Student: The target is a DUF4314 domain-containing protein from a Deltaproteobacteria bacterium: MIDVSLKGVRCRAAQEIPDIDGTIGAATEGTIAYELEGEGGQLVNVCWDDGTRSLVSSEEIVITDAVTWQ

The starting antibody Fv, numbered sequentially along each chain, is: VH: QVQLVQSGAEVKKPGSSVKVSCKASGYSSTRYYIHWVRQAPGQGLEWIGWIYVYYRVTEYNEKFKGKATITADESTNTAYMELSSLRSEDTAVYYCARLNTAGYLDYWGQGTLVTVSS VL: DIQMTQSPSTLSASVGDRVTITCRSSQSLTMNGKFNFLEWYQQKPGKAPKLLIYKASNLASGVPARFSGSGSGTEFTLTISSLQPDDFATYYCFQSLGSPFTFGQGTKVEVK

Tutor: All structures and binding changes here are computed, not measured, and come from how a structure prediction model rates each variant's interface.

Student: What does VL Phe35 to Leu do?

Tutor: The phenylalanine lies against target Asp49, Asp50 and Gly51. Predicted binding is reduced. Leucine only grazes that loop, suggesting that a flat ring covers it better.

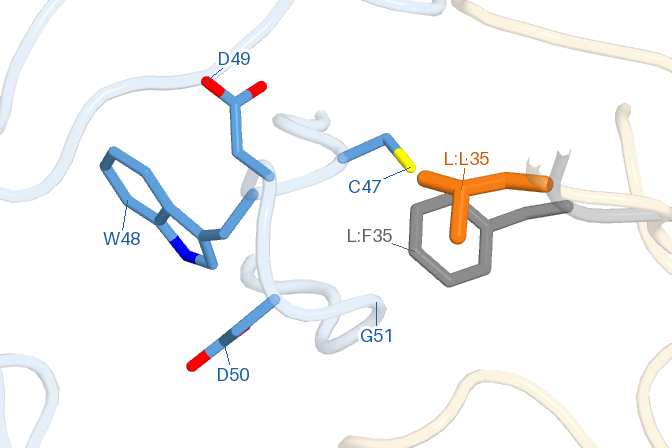
VL Phe35 to Leu near Asp49, Asp50 and Gly51, with the old side chain gray, the new one orange and target residues blue. Throughout, dashed lines are the polar contacts of just the one model drawn; the discussion ignores those that don't recur across predictions.

Student: What about VH Ser29 to Asp, VH Tyr52 to Leu and VL Asn32 to Leu together?

Tutor: Ser29 brushes target Asp19 and Ile20, Tyr52 meets target Leu55, and Asn32 hydrogen-bonds to target Thr31. The combination reduces predicted binding. Both leucines keep contact, but the Thr31 bond disappears, as does VH Thr101's backbone bond to target Arg53. Asp29 makes no lasting contact, perhaps repelled by Asp19, though no substitution can be blamed individually.

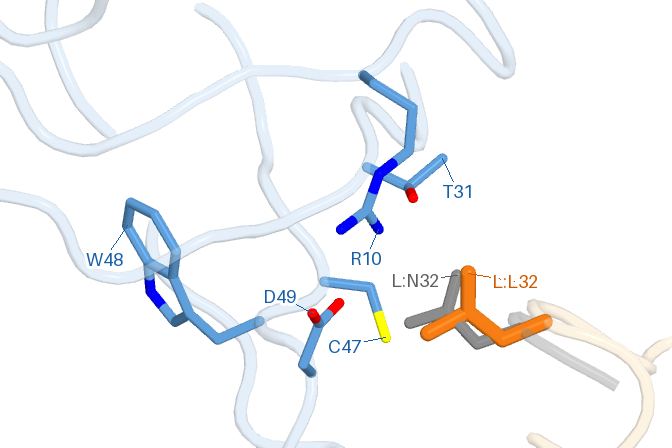
VL Asn32 to Leu near target Thr31 and Cys47.

Student: And VL Lys55 to Ser?

Tutor: The lysine hydrogen-bonds to the backbone of target Gly51. Predicted binding falls. Serine loses the contact, probably because it is too short.

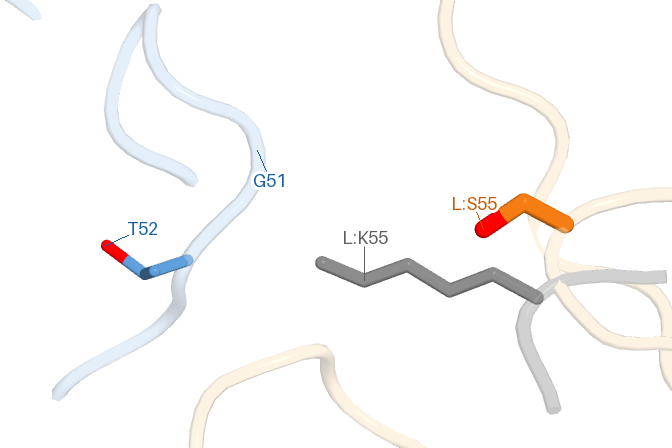
VL Lys55 to Ser near target Gly51 and Thr52.

Student: How does VL Met31 to Phe fare?

Tutor: Methionine rests on target Thr31, Ala33 and Cys47. Predicted binding improves, making this the incumbent. Phenylalanine touches the same residues, and its rigid ring may fit over their small side chains more snugly.

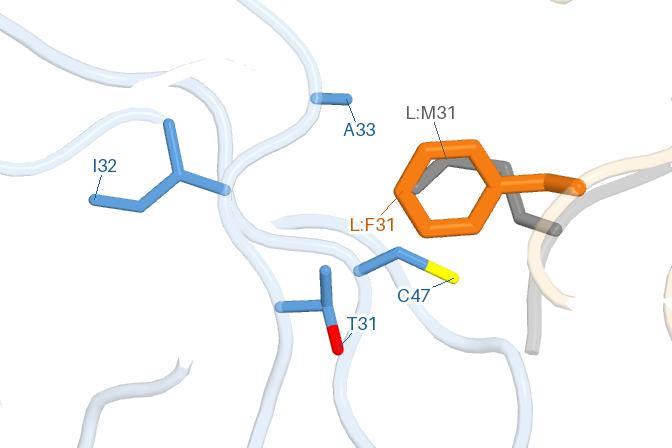
VL Met31 to Phe near target Thr31, Ala33 and Cys47.

Student: Building on that, VH Thr101 to Gln?

Tutor: Threonine contacts target Asp19, hydrogen-bonds to Asp21 and pairs backbones with Arg53. Predicted binding is essentially unchanged, so the incumbent stays. Glutamine reaches target Thr52 but otherwise seems to do the same job.

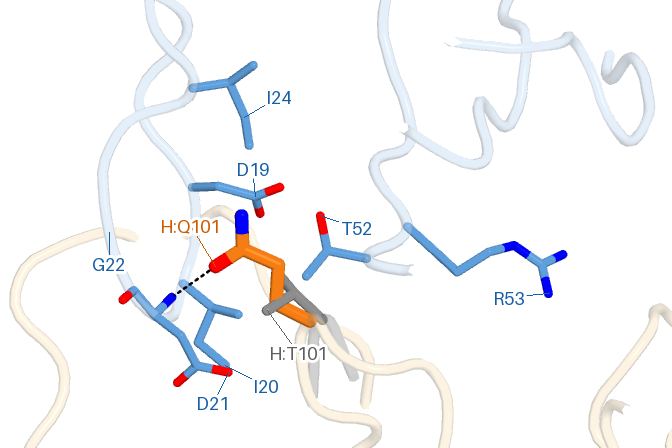
VH Thr101 to Gln near target Asp19, Asp21, Thr52 and Arg53.

Student: What if VH Tyr55 to Ala comes with VH Asn100 to Tyr and VL Phe35 to Asn?

Tutor: Tyr55 covers target Leu43, Leu55 and Val56 and hydrogen-bonds to Ser57 and Glu60. Asn100 skims target Asp21, and Phe35 covers target Cys47 and the Asp49 loop. This design has reduced predicted binding. Ala55 and Asn35 hardly reach the target, and Tyr100 finds no stable partner. Losing the packed rings is a plausible cause.

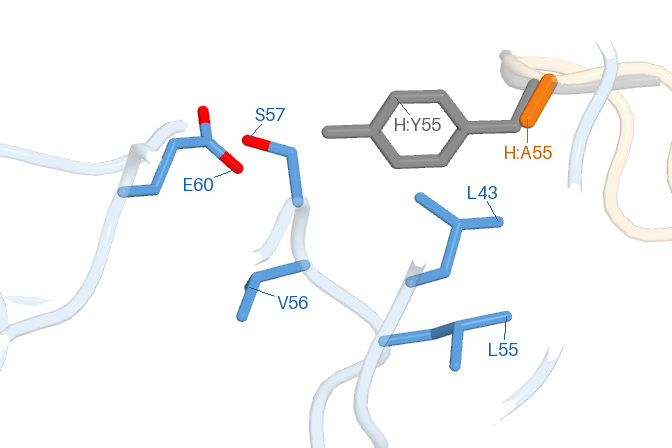
VH Tyr55 to Ala near target Leu43, Leu55, Val56 and Glu60.

Student: VH Tyr52 to His?

Tutor: The tyrosine sits against target Leu55. Predicted binding holds level, and tyrosine stays. Histidine keeps that contact, so a smaller ring apparently suffices.

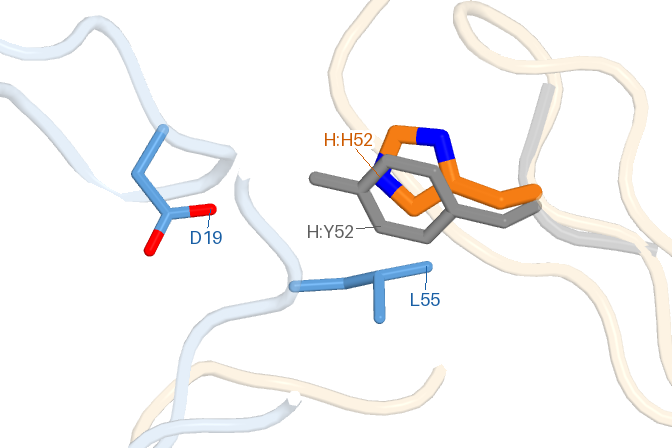
VH Tyr52 to His near target Asp19 and Leu55.

Student: What happens with VH Tyr55 to Val plus VL Phe101 to Leu?

Tutor: Tyr55 still covers the patch around target Leu43, while Phe101 just grazes target Tyr34. Predicted binding is sharply reduced. The model cannot place the antibody reliably, leaving no contacts to interpret. Removing the VH ring may matter, but so may the VL substitution.

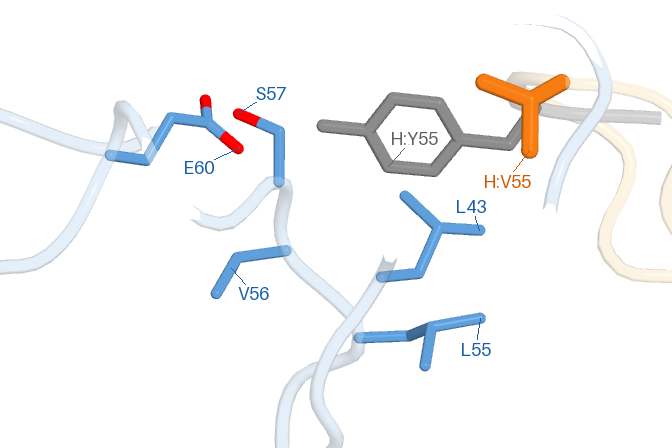
VH Tyr55 to Val near target Leu43, Leu55 and Val56.

Student: And VH Gly103 to Asn?

Tutor: Glycine has no lasting contact with the target. Improved predicted binding makes this the incumbent. Asparagine settles against target Arg53, probably filling space that glycine leaves empty.

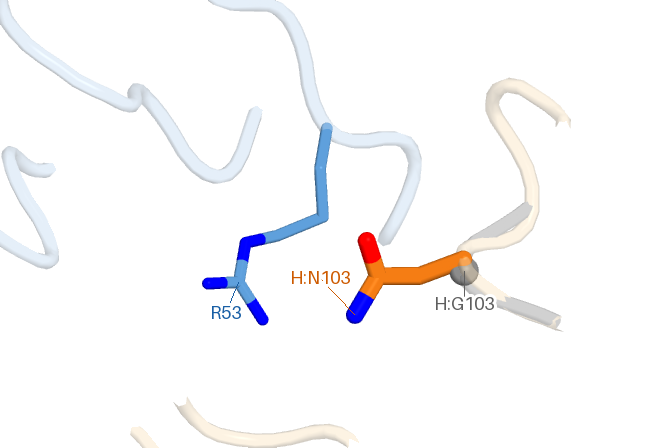
VH Gly103 to Asn near target Arg53.

Student: How about VH Tyr55 to Phe with VH Thr101 to Arg?

Tutor: Here Tyr55 touches target Leu43 and Leu55 and hydrogen-bonds to Glu60, while Thr101 engages target Asp19, Asp21 and Arg53. The pair improves predicted binding and carries forward. Phenylalanine gives up the Glu60 bond but adds Val56 to its hydrophobic contacts. Arginine forms a salt bridge with Asp19, hydrogen-bonds to target Thr52 and keeps the Arg53 backbone pairing. Either could be responsible.

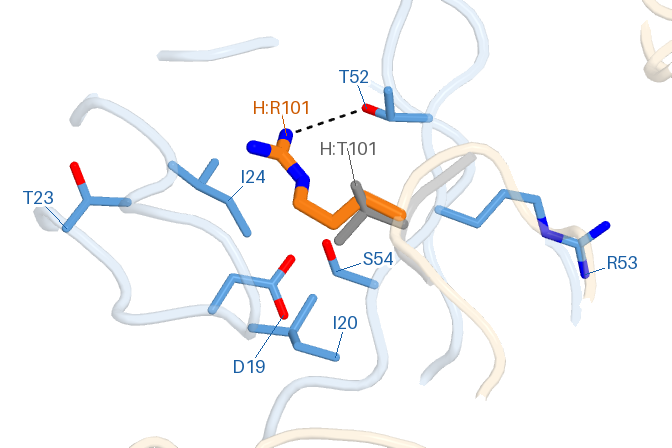
VH Thr101 to Arg near target Asp19, Ile20, Thr52 and Arg53.

Student: What of VH Tyr52 to His, VH Ala102 to Gln and VL Pro100 to Lys together?

Tutor: Tyr52 meets target Leu55, while the others have no regular contact. Predicted binding is improved, and all three join the incumbent. Histidine retains Leu55, glutamine brushes target Gly51 and Thr52, and lysine stays clear. Elsewhere, VH Ser29 gains a hydrogen bond to target Asp19 and VL Ser99 meets target Tyr34. Histidine alone was neutral earlier, and these contacts do not identify the cause.

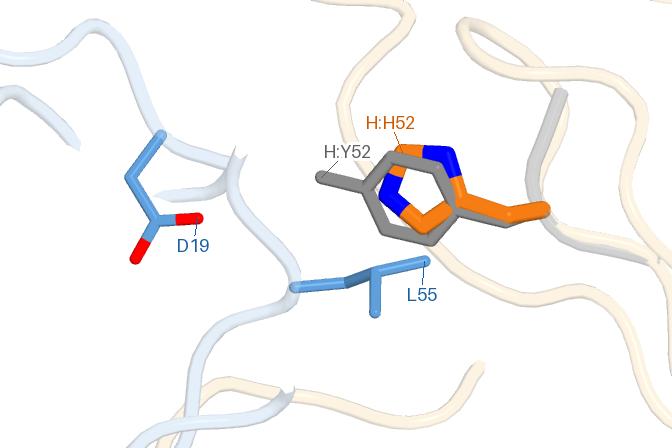
VH Tyr52 to His near target Asp19 and Leu55.

Student: VL Phe37 to Tyr?

Tutor: The ring lies on target Cys47 and Arg53. Predicted binding stays about the same, so phenylalanine remains. Tyrosine preserves the packing and hydrogen-bonds to target Gly51's backbone, which may merely repay the cost of shedding water.

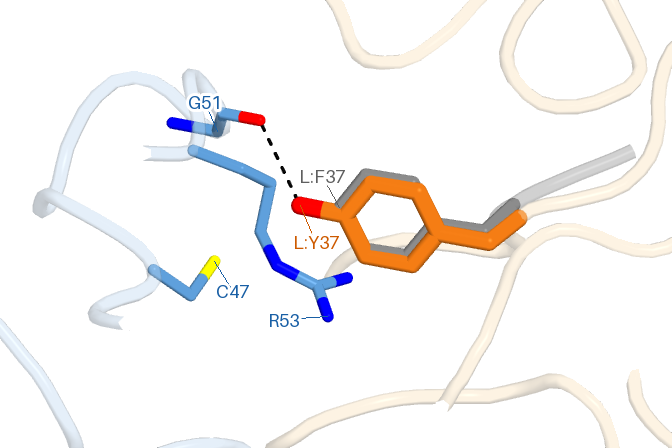
VL Phe37 to Tyr near target Cys47, Gly51 and Arg53.

Student: What does VH Arg101 to Ser do?

Tutor: Arginine touches target Ile20 and Thr52, forms a salt bridge with Asp19 and pairs backbones with Arg53. Predicted binding is unchanged, and the incumbent stands. Serine keeps the backbone pairing and hydrogen-bonds to target Asp21, so the salt bridge looks dispensable.

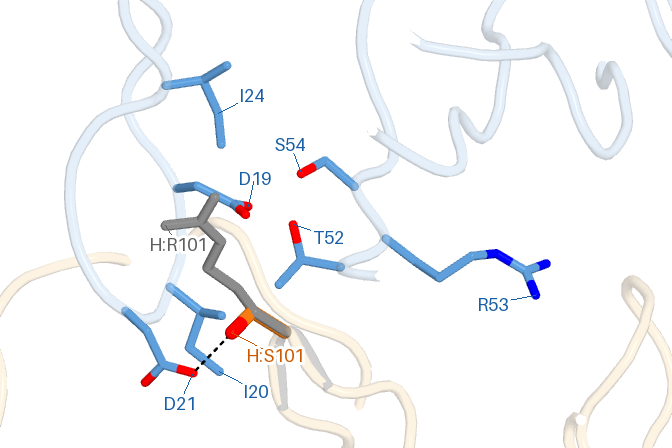
VH Arg101 to Ser near target Asp19, Asp21 and Arg53.

Student: And VH Asn100 to Asp?

Tutor: Asparagine only skims target Ile20. Predicted binding shows no real shift, and asparagine stays. Aspartate puts negative charge near target Asp21, perhaps tolerated because this position is peripheral.

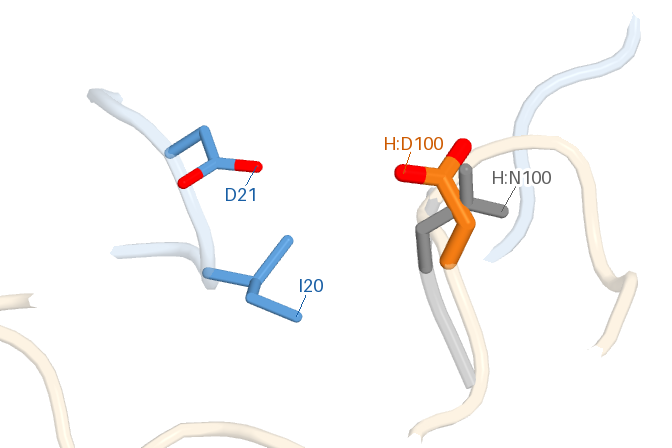
VH Asn100 to Asp near target Ile20 and Asp21.

Student: What about VH Val57 to Ala, VH Arg101 to Pro and VL Phe37 to Trp?

Tutor: Val57 contacts target Leu36 and Leu43, Arg101 bridges to target Asp19, and Phe37 covers target Cys47 and Arg53. The design leaves predicted binding unchanged and is not adopted. Alanine loosens its contacts, tryptophan keeps only Arg53, and proline loses the salt bridge. Proline has no backbone NH, yet the pairing with Arg53 survives, presumably through its carbonyl.

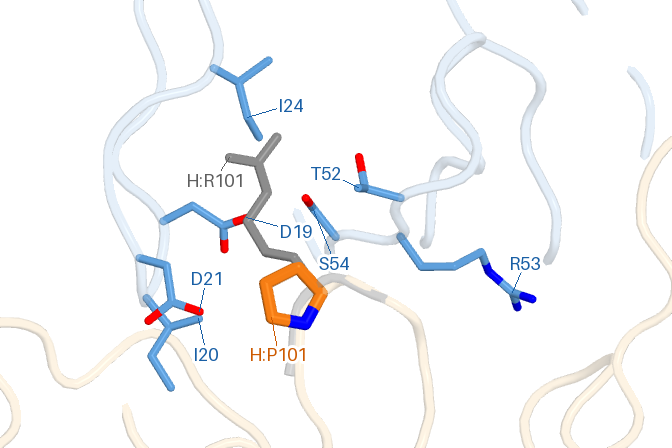
VH Arg101 to Pro near target Ile20, Thr52 and Arg53.

Student: VH Tyr27 to Glu with VH Arg101 to Tyr?

Tutor: Tyr27 now has no consistent contact, and Arg101 engages target Asp19, Ile20, Thr52 and Arg53. Predicted binding matches the incumbent's, so neither is kept. Glutamate touches Ile20, while the new tyrosine meets target Asp21 and Thr52 and retains the Arg53 pairing. The backbone at VH 101 seems more important than its side chain.

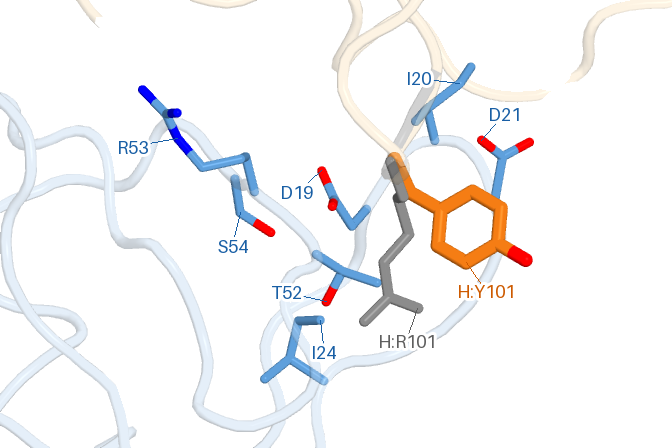
VH Arg101 to Tyr near target Asp21, Thr52 and Arg53.

Student: And VH Tyr33 to Ile with VH Val57 to Ala?

Tutor: Tyr33 hydrogen-bonds to target Tyr34 and Asn45 and rests on Leu55, while Val57 meets target Leu36 and Leu43. There is no appreciable change in predicted binding, and the incumbent holds. Both replacements make only glancing contact, but VH Trp50 now reaches Leu55 and VH Arg56 meets target Glu39, possibly compensating.

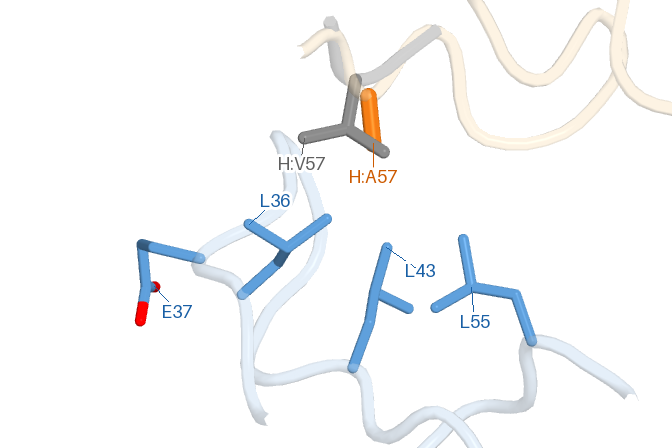
VH Val57 to Ala near target Leu36, Leu43 and Leu55.

Student: Which design is best overall?

Tutor: The incumbent, with greatly improved predicted binding over the start and a confidently modelled interface. It carries VH His52, Phe55, Arg101, Gln102 and Asn103, with VL Phe31 and Lys100: VH: QVQLVQSGAEVKKPGSSVKVSCKASGYSSTRYYIHWVRQAPGQGLEWIGWIHVYFRVTEYNEKFKGKATITADESTNTAYMELSSLRSEDTAVYYCARLNRQNYLDYWGQGTLVTVSS VL: DIQMTQSPSTLSASVGDRVTITCRSSQSLTFNGKFNFLEWYQQKPGKAPKLLIYKASNLASGVPARFSGSGSGTEFTLTISSLQPDDFATYYCFQSLGSKFTFGQGTKVEVK

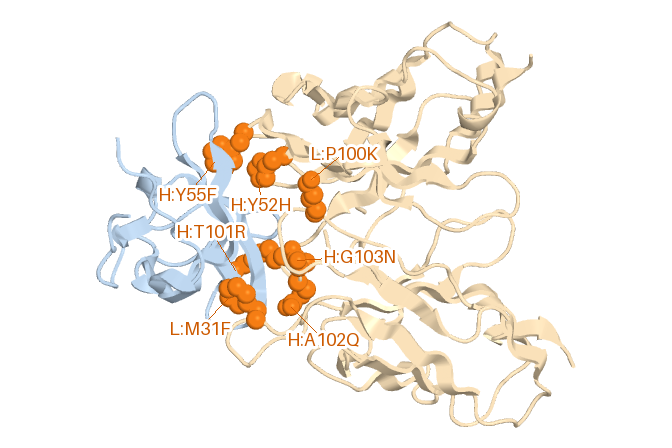
The final complex, with the target pale blue, the binder pale orange and side chains that differ from the start as orange spheres.

Student: So what does this target want from a binder?

Tutor: The predictions favor aromatic rings at VL 31, over target Thr31, Ala33 and Cys47, and at VL 35, against the loop around target Gly51. A ring also seems preferred at VH 55, over target Leu43, Leu55 and Val56, though that position never changes alone and its hydroxyl looks unnecessary.

They favor a long hydrogen-bond donor at VL 55 to reach target Gly51, and asparagine over glycine at VH 103, beside target Arg53. VH 101 accepts varied side chains while its backbone pairs with Arg53, and VH 52 and VL 37 tolerate different rings.

They argue against replacing the rings at VL 35 and VH 55 with smaller side chains, shortening VL Lys55, or assuming that an extra hydrogen bond or salt bridge brings a gain.